Changing a nanobody against a Lactobacillales carrier domain

The surface in question combines stretches of loop and helix, with acidic side chains close to aliphatic and aromatic ones. It belongs to a carrier domain-containing protein from Lactobacillales, and the binder was a nanobody. Nothing was measured in a lab; every structure and every effect came from a computed prediction of the interface.

Target sequence: MNIEKLLSGLVEEKVINDIIGNIEQFEYVPIKNLGVDSLALMELVLRIEEQAGIEIDFDEFEVDSVSTLNKISHFFNQSEELK

Starting nanobody: QVQLVESGGGLVQAGGSLRLSCAASGRTDSIDIMGWFRQAPGKEREIVGAINFSLAVRYYADSVRGRVTISRDYAQNTVYLQMNSLKPEDTAVYYCAAGPDAPVYGMMREDKYDYWGQGTQVTVSS

Numbering runs sequentially along each chain, without an antibody scheme. All changes were in the binder, and each trial was built on and compared with the best design so far. The starting nanobody had no reliably modelled position on the target.

Trial 1 was p.Ala56Thr + p.Lys112Tyr, after which predicted binding was reduced. The binder gained a branched side chain in CDR2 and swapped a positive charge for a ring in CDR3. Neither version docked convincingly, so contacts could not explain the drop.

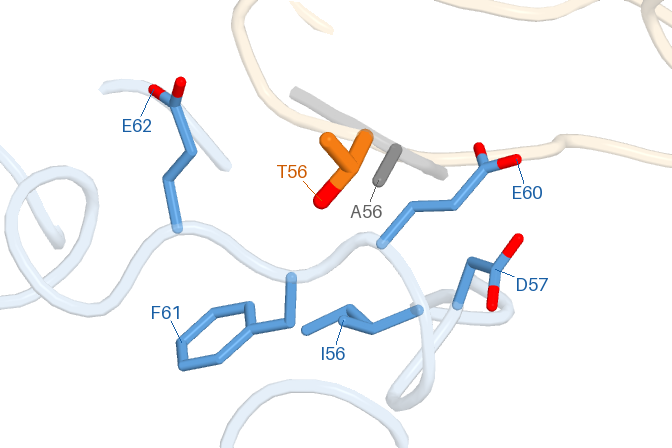
The p.Ala56Thr change near target Asp57, Glu60 and Phe61, with the old side chain gray, the new one orange and target residues blue. Each close-up shows one of several predicted models, with close polar atoms joined by dashes; the text follows the consensus of the predictions, so the two can differ.

In trial 2, carrying p.Tyr59Leu + p.Val104Tyr, the binder was predicted to be impaired in binding. CDR2 lost an aromatic ring and CDR3 gained one, again with no dependable complex to interpret. The starting design stayed.

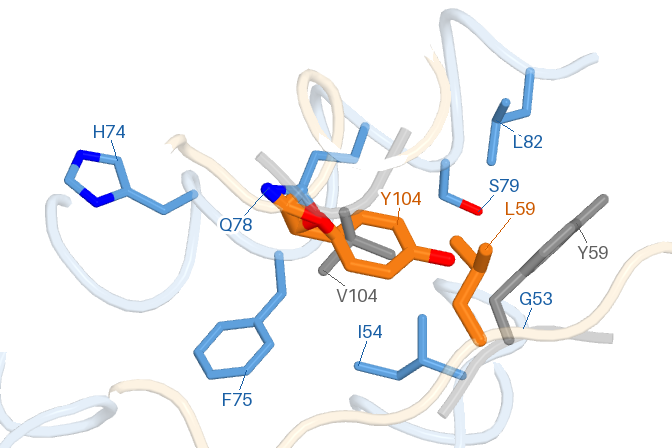
The p.Tyr59Leu and p.Val104Tyr changes with target Ile54, His74 and Phe75.

Trial 3, p.Lys112Gln, came out as affinity-enhancing in the prediction and was kept. The binder now had a defined position, although the neutral glutamine in CDR3 made no consistent contact with the target. The benefit belonged to this change alone but was presumably indirect, perhaps through the loop's charge or shape.

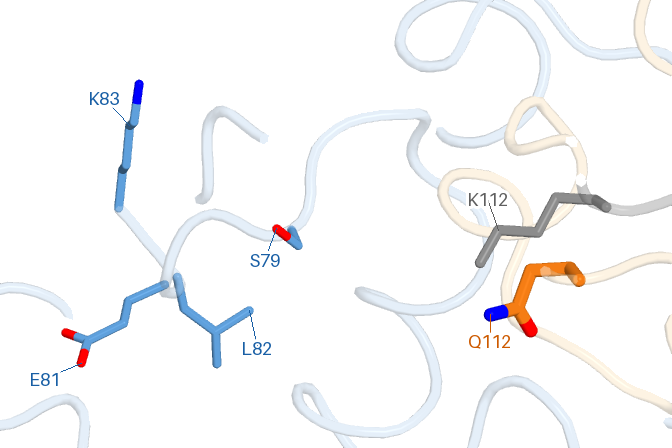
The p.Lys112Gln change with target Ser79, Glu81, Leu82 and Lys83.

In trial 4, p.Val57Ala + p.Tyr105His seemed binding-neutral in the model and was not kept. Binder Val57 had packed against target Ile54 and Phe75, whereas alanine only grazed the Ile54 to Ile56 stretch. Binder His105 still leaned on target Phe76 but lost tyrosine's backbone hydrogen bond to it and the packing along Asn77 to Ser79. Other CDR3 contacts went too, while binder Leu55 picked up target His74. The contacts did not make clear why these losses cost so little.

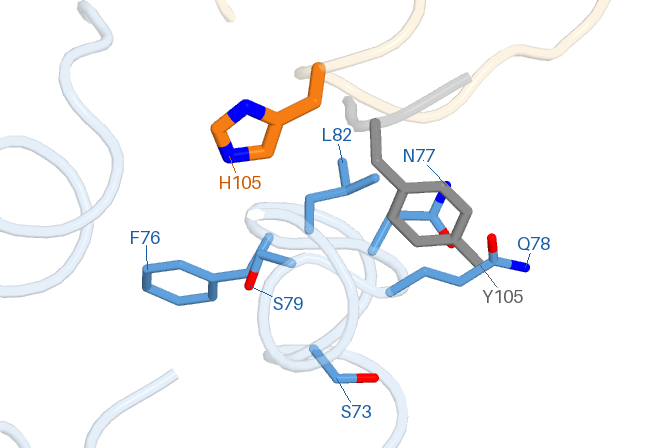
The p.Tyr105His change with target Phe76, Asn77, Gln78 and Ser79.

In trial 5, after p.Pro103Gly + p.Arg109Val, predicted binding improved, and both changes were carried forward. Binder Pro103 had rested on target His74; glycine merely brushed that region, and position 109 had no lasting contact either way. Next door, binder Val104 traded its backbone hydrogen bond with target His74 for bonds with Phe75 and Phe76. Binder Val57 gained target Ile56, though CDR3 lost some packing on Asn77 and Ser79. Glycine's flexibility may have let the backbone realign, but its effect was not isolated.

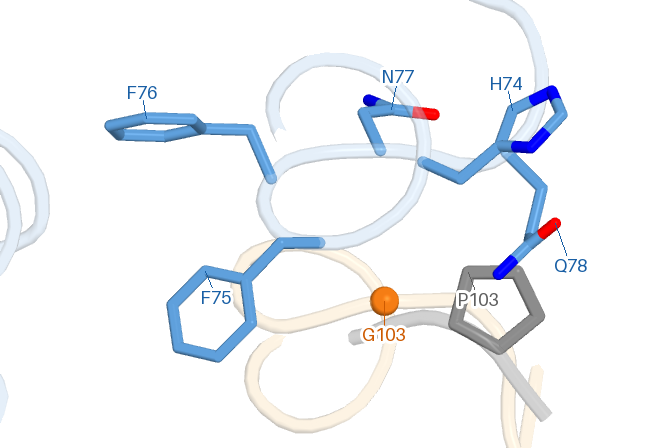
The p.Pro103Gly change beside target His74 through Gln78.

Following p.Ala56Arg + p.Arg58Asn in trial 6, the binder was predicted to bind much more weakly, and it no longer docked reliably. Binder Ala56 had made a backbone hydrogen bond with target Asp57 and packed on Glu60 and Phe61. Binder Arg58 had bonded to the backbone of target Glu55 and formed a salt bridge with Asp57. Asparagine cannot supply that charge, and a long arginine at 56 may have crowded the backbone pairing.

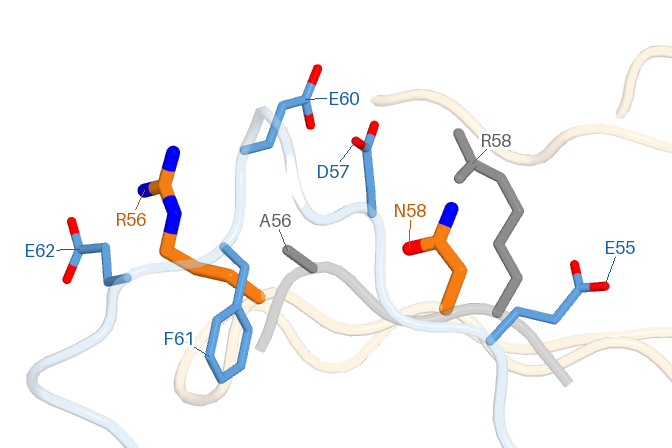
The p.Ala56Arg and p.Arg58Asn changes with target Glu55, Asp57, Glu60 and Phe61.

Trial 7 was p.Tyr105Arg, and predicted binding was sharply reduced. Binder Tyr105 had packed on target Ala52 and Phe76 while bonding to the Phe76 backbone; with arginine, no trustworthy complex remained. This change came alone, so the loss was its own. A flexible, charged chain probably suited that nonpolar spot poorly, whereas histidine had at least kept a flat ring there.

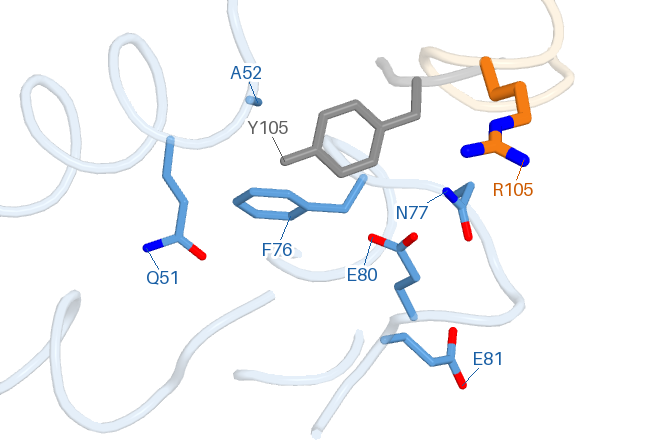
The p.Tyr105Arg change with target Gln51, Ala52 and Phe76.

In trial 8, carrying p.Arg58Ile + p.Val104Met, the binder was severely impaired in predicted binding and lost its defined position. Isoleucine removed the charge that had paired with target Asp57. Binder Val104 had nestled against target Ile54, Phe75 and Phe76, where methionine, though also hydrophobic, may have been too long. Either could explain the result.

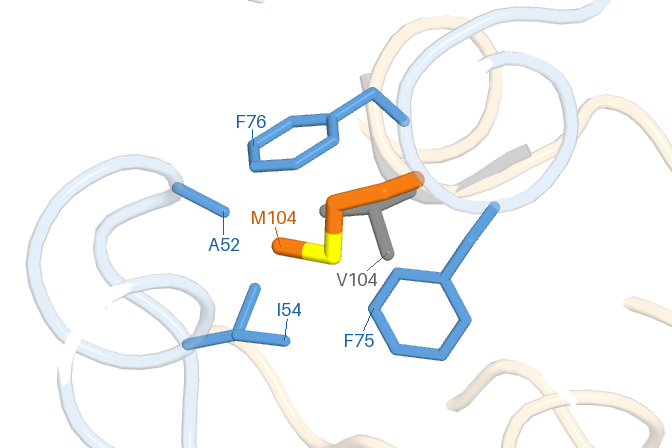
The p.Val104Met change, laid onto the earlier design's pose, with target Ala52, Ile54, Phe75 and Phe76.

Trial 9, p.Val57Asn + p.Val104Phe, was computed to be strongly affinity-reducing, with no credible docking. The binder's two valines had shared target Ile54 and Phe75, one from CDR2 and the other from CDR3. Asparagine brought a polar amide to that greasy patch, and phenylalanine added bulk that may have pushed the paired backbones apart.

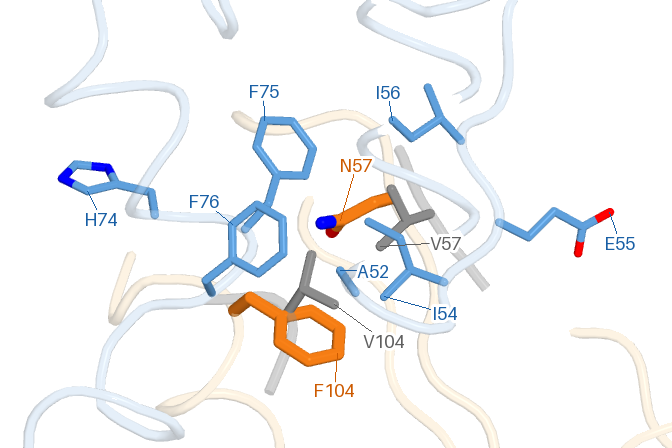
The p.Val57Asn and p.Val104Phe changes with target Ile54, Ile56, Phe75 and Phe76.

In trial 10, p.Ala56Val + p.Tyr105Leu seemed to hurt predicted binding badly, and the complex became uncertain. Valine added branching where the binder's backbone had met target Asp57. Leucine kept position 105 hydrophobic but removed the ring that had lain against target Phe76. Shape may have mattered at either site.

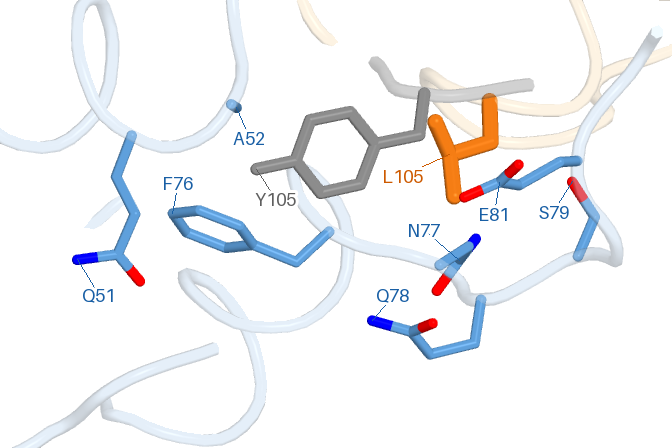
The p.Tyr105Leu change with target Gln51, Ala52, Phe76 and Asn77.

In trial 11, after p.Ala56Met + p.Tyr59Arg, predicted binding deteriorated greatly, leaving no settled placement. Methionine needed more room than alanine beside target Glu60 and Phe61. Binder Tyr59 had packed on target Ile54, a nonpolar partner that probably offered little to a charged arginine.

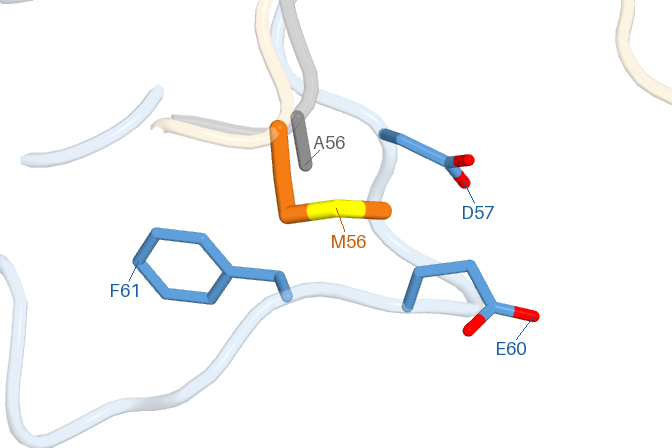
The p.Ala56Met change with target Asp57, Glu60 and Phe61.

Following p.Leu55Trp + p.Ala56Trp in trial 12, the binder was expected to bind far more weakly. Binder Leu55 had sat on target Phe75, and Ala56 against Glu60 and Phe61. Adjacent tryptophans were plausibly too bulky for so close an approach, though the model gave no firm arrangement in which to check.

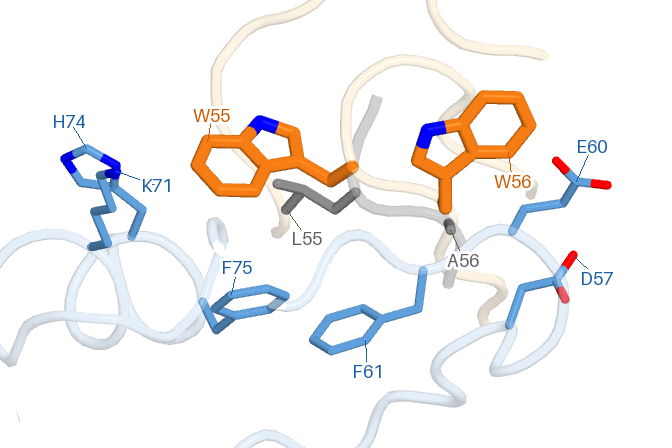
The p.Leu55Trp and p.Ala56Trp changes with target Asp57, Glu60, Phe61 and Phe75.

Trial 13 was p.Val57Pro + p.Gly103Trp, and modelled binding was greatly reduced, with the docking lost. Binder Val57 had packed on target Ile54, Ile56 and Phe75, between the binder's backbone-bonding residues 56 and 58, so proline may have distorted that stretch. Tryptophan put a large ring where glycine had only skimmed target His74 to Gln78.

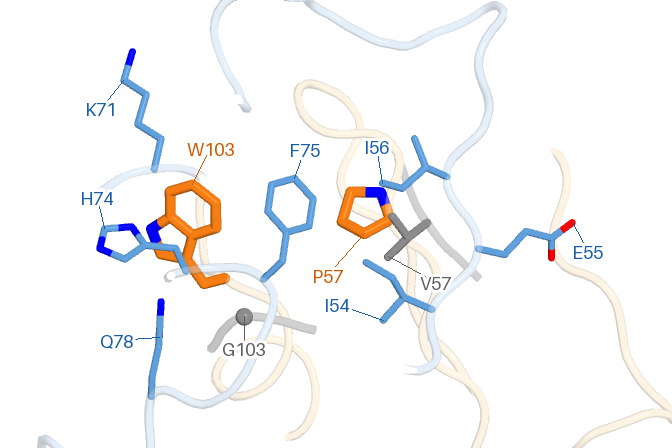
The p.Val57Pro and p.Gly103Trp changes with target Ile54, Ile56, His74 and Phe75.

In trial 14, carrying p.Arg58Lys + p.Ala102Tyr, the binder was heavily impaired in predicted binding and could not be placed with confidence. Lysine kept the charge but lacked arginine's broad guanidinium group, which pairs well with a carboxylate like target Asp57. Binder Ala102 had scarcely reached target Asn77 and Gln78, so tyrosine might instead have been too large there.

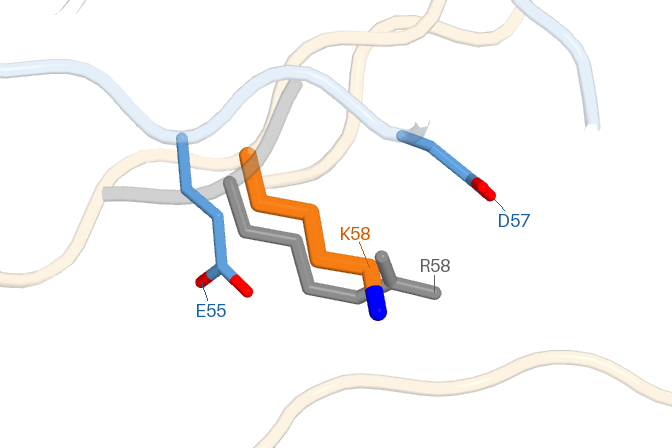
The p.Arg58Lys change with target Glu55 and Asp57.

Trial 15, p.Leu55Tyr + p.Ala102Val, was predicted to be affinity-enhancing and became the best design so far. Binder Tyr55 kept leucine's packing on target Phe75 and also reached Ser65. Binder Val102 only brushed target Asn77, and binder Ala56 lost its packing on target Phe61. The tyrosine's longer reach was the more visible explanation, but the changes were not tested separately.

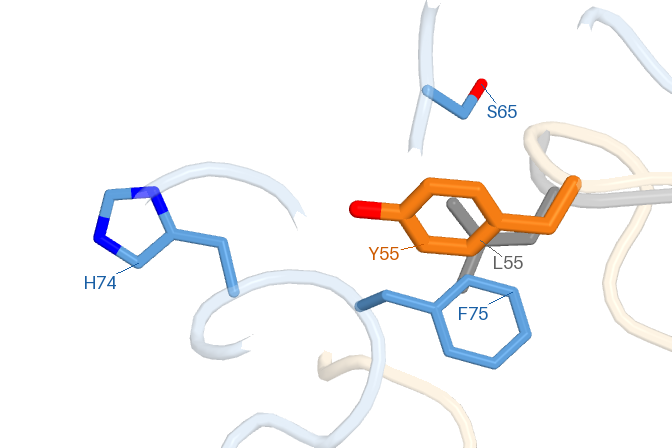
The p.Leu55Tyr change with target Ser65, His74 and Phe75.

In trial 16, p.Val57Ala + p.Asp101Pro seemed to help binding in the model, and both were kept. As in trial 4, binder Ala57 gave up valine's hydrophobic packing for a light touch along target Ile54 to Ile56. Position 101 had no stable contact before or after, so contacts did not explain the gain. Proline may have stiffened CDR3, or removing a negative charge may have suited this acidic target.

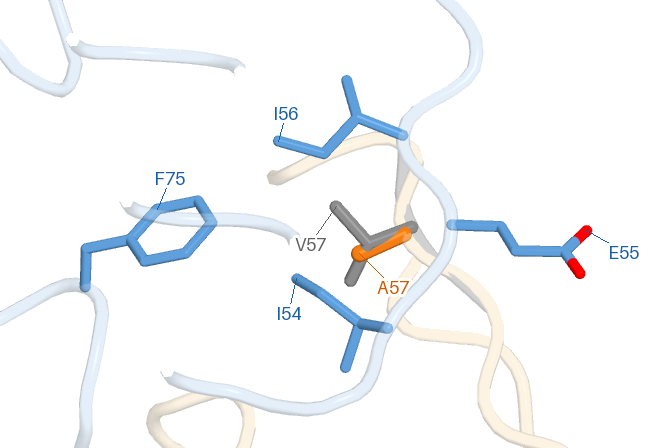
The p.Val57Ala change with target Ile54, Glu55, Ile56 and Phe75.

In trial 17, after p.Ala56His + p.Met108Val, predicted binding deteriorated steeply, and no reliable complex formed. Binder Met108 had made only glancing contact with target Ala52 and Ile54, while binder Ala56 had still bonded to the target Asp57 backbone and packed on Glu60. Crowding by histidine would fit the other replacements at 56, although each came with a second change.

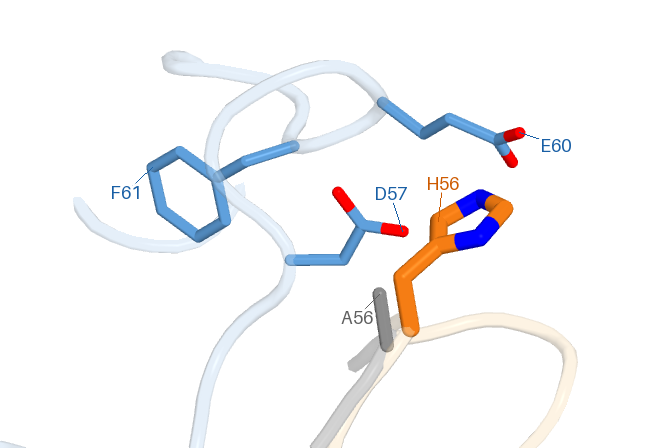
The p.Ala56His change with target Asp57, Glu60 and Phe61.

Following p.Tyr55Lys + p.Gly106Arg in trial 18, the binder was predicted to bind more weakly, though it stayed docked. Binder Lys55 still packed on target Phe75 and gained a hydrogen bond to Gln78, but lost Ser65. Binder Arg106 grazed only target Asn77, where glycine had also grazed Phe76, and binder Ala56 regained target Phe61. The new contacts apparently did not make up for losing the ring, the flexible glycine, or both.

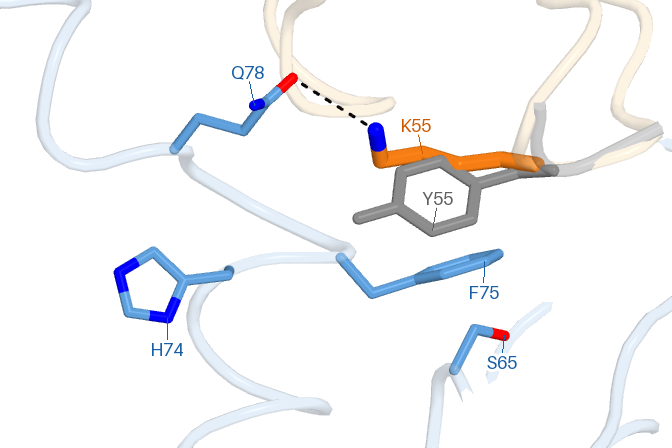
The p.Tyr55Lys change with target Ser65, His74, Phe75 and Gln78.

The best design overall came from trial 16 and carried p.Leu55Tyr + p.Val57Ala + p.Asp101Pro + p.Ala102Val + p.Pro103Gly + p.Arg109Val + p.Lys112Gln. Its interface was confidently modelled, and its predicted binding was far better than at the start.

Final nanobody: QVQLVESGGGLVQAGGSLRLSCAASGRTDSIDIMGWFRQAPGKEREIVGAINFSYAARYYADSVRGRVTISRDYAQNTVYLQMNSLKPEDTAVYYCAAGPPVGVYGMMVEDQYDYWGQGTQVTVSS

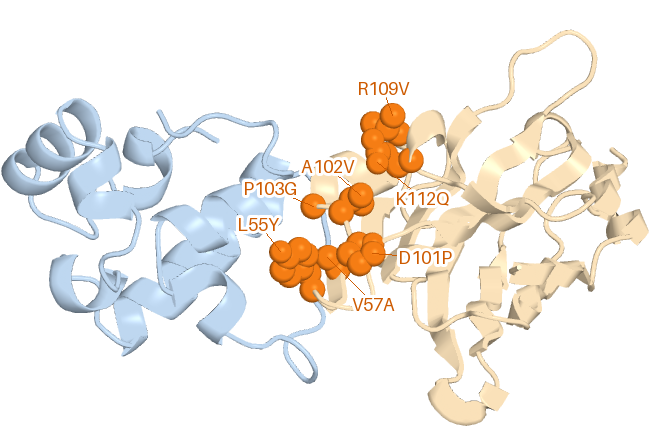
The whole final complex, with the target pale blue, the binder pale orange and side chains that differ from the start as orange spheres.

For this target, the predictions favored backbone pairing at two sites. In CDR2, binder Ala56 and Arg58 paired with target Asp57 and Glu55, with the arginine also forming a salt bridge to Asp57. Framework residues helped, binder Tyr60 packing on target Glu55 and binder Tyr74 packing on and hydrogen bonding to target Glu60. In CDR3, binder Val104 and Tyr105 paired with the backbone of target Phe75 and Phe76. The valine also packed on target Ile54 and Phe75, while the tyrosine covered Ala52 and Phe76 and bonded to the Gln51 backbone.

The preferred binder side chains were thus a tyrosine at 55 spanning target Ser65 and Phe75, a tiny residue at 56, alanine or valine at 57, arginine at 58, glycine at 103, a compact hydrophobe at 104 and an aromatic ring at 105. Positions without steady contacts mattered too, as glutamine at 112 showed. The predictions argued against bulk at 56, 103 or 104, asparagine or proline at 57, and replacing Arg58, though all those warnings came from paired changes. The clearest thing to avoid was arginine at 105, which undid the modelled complex by itself.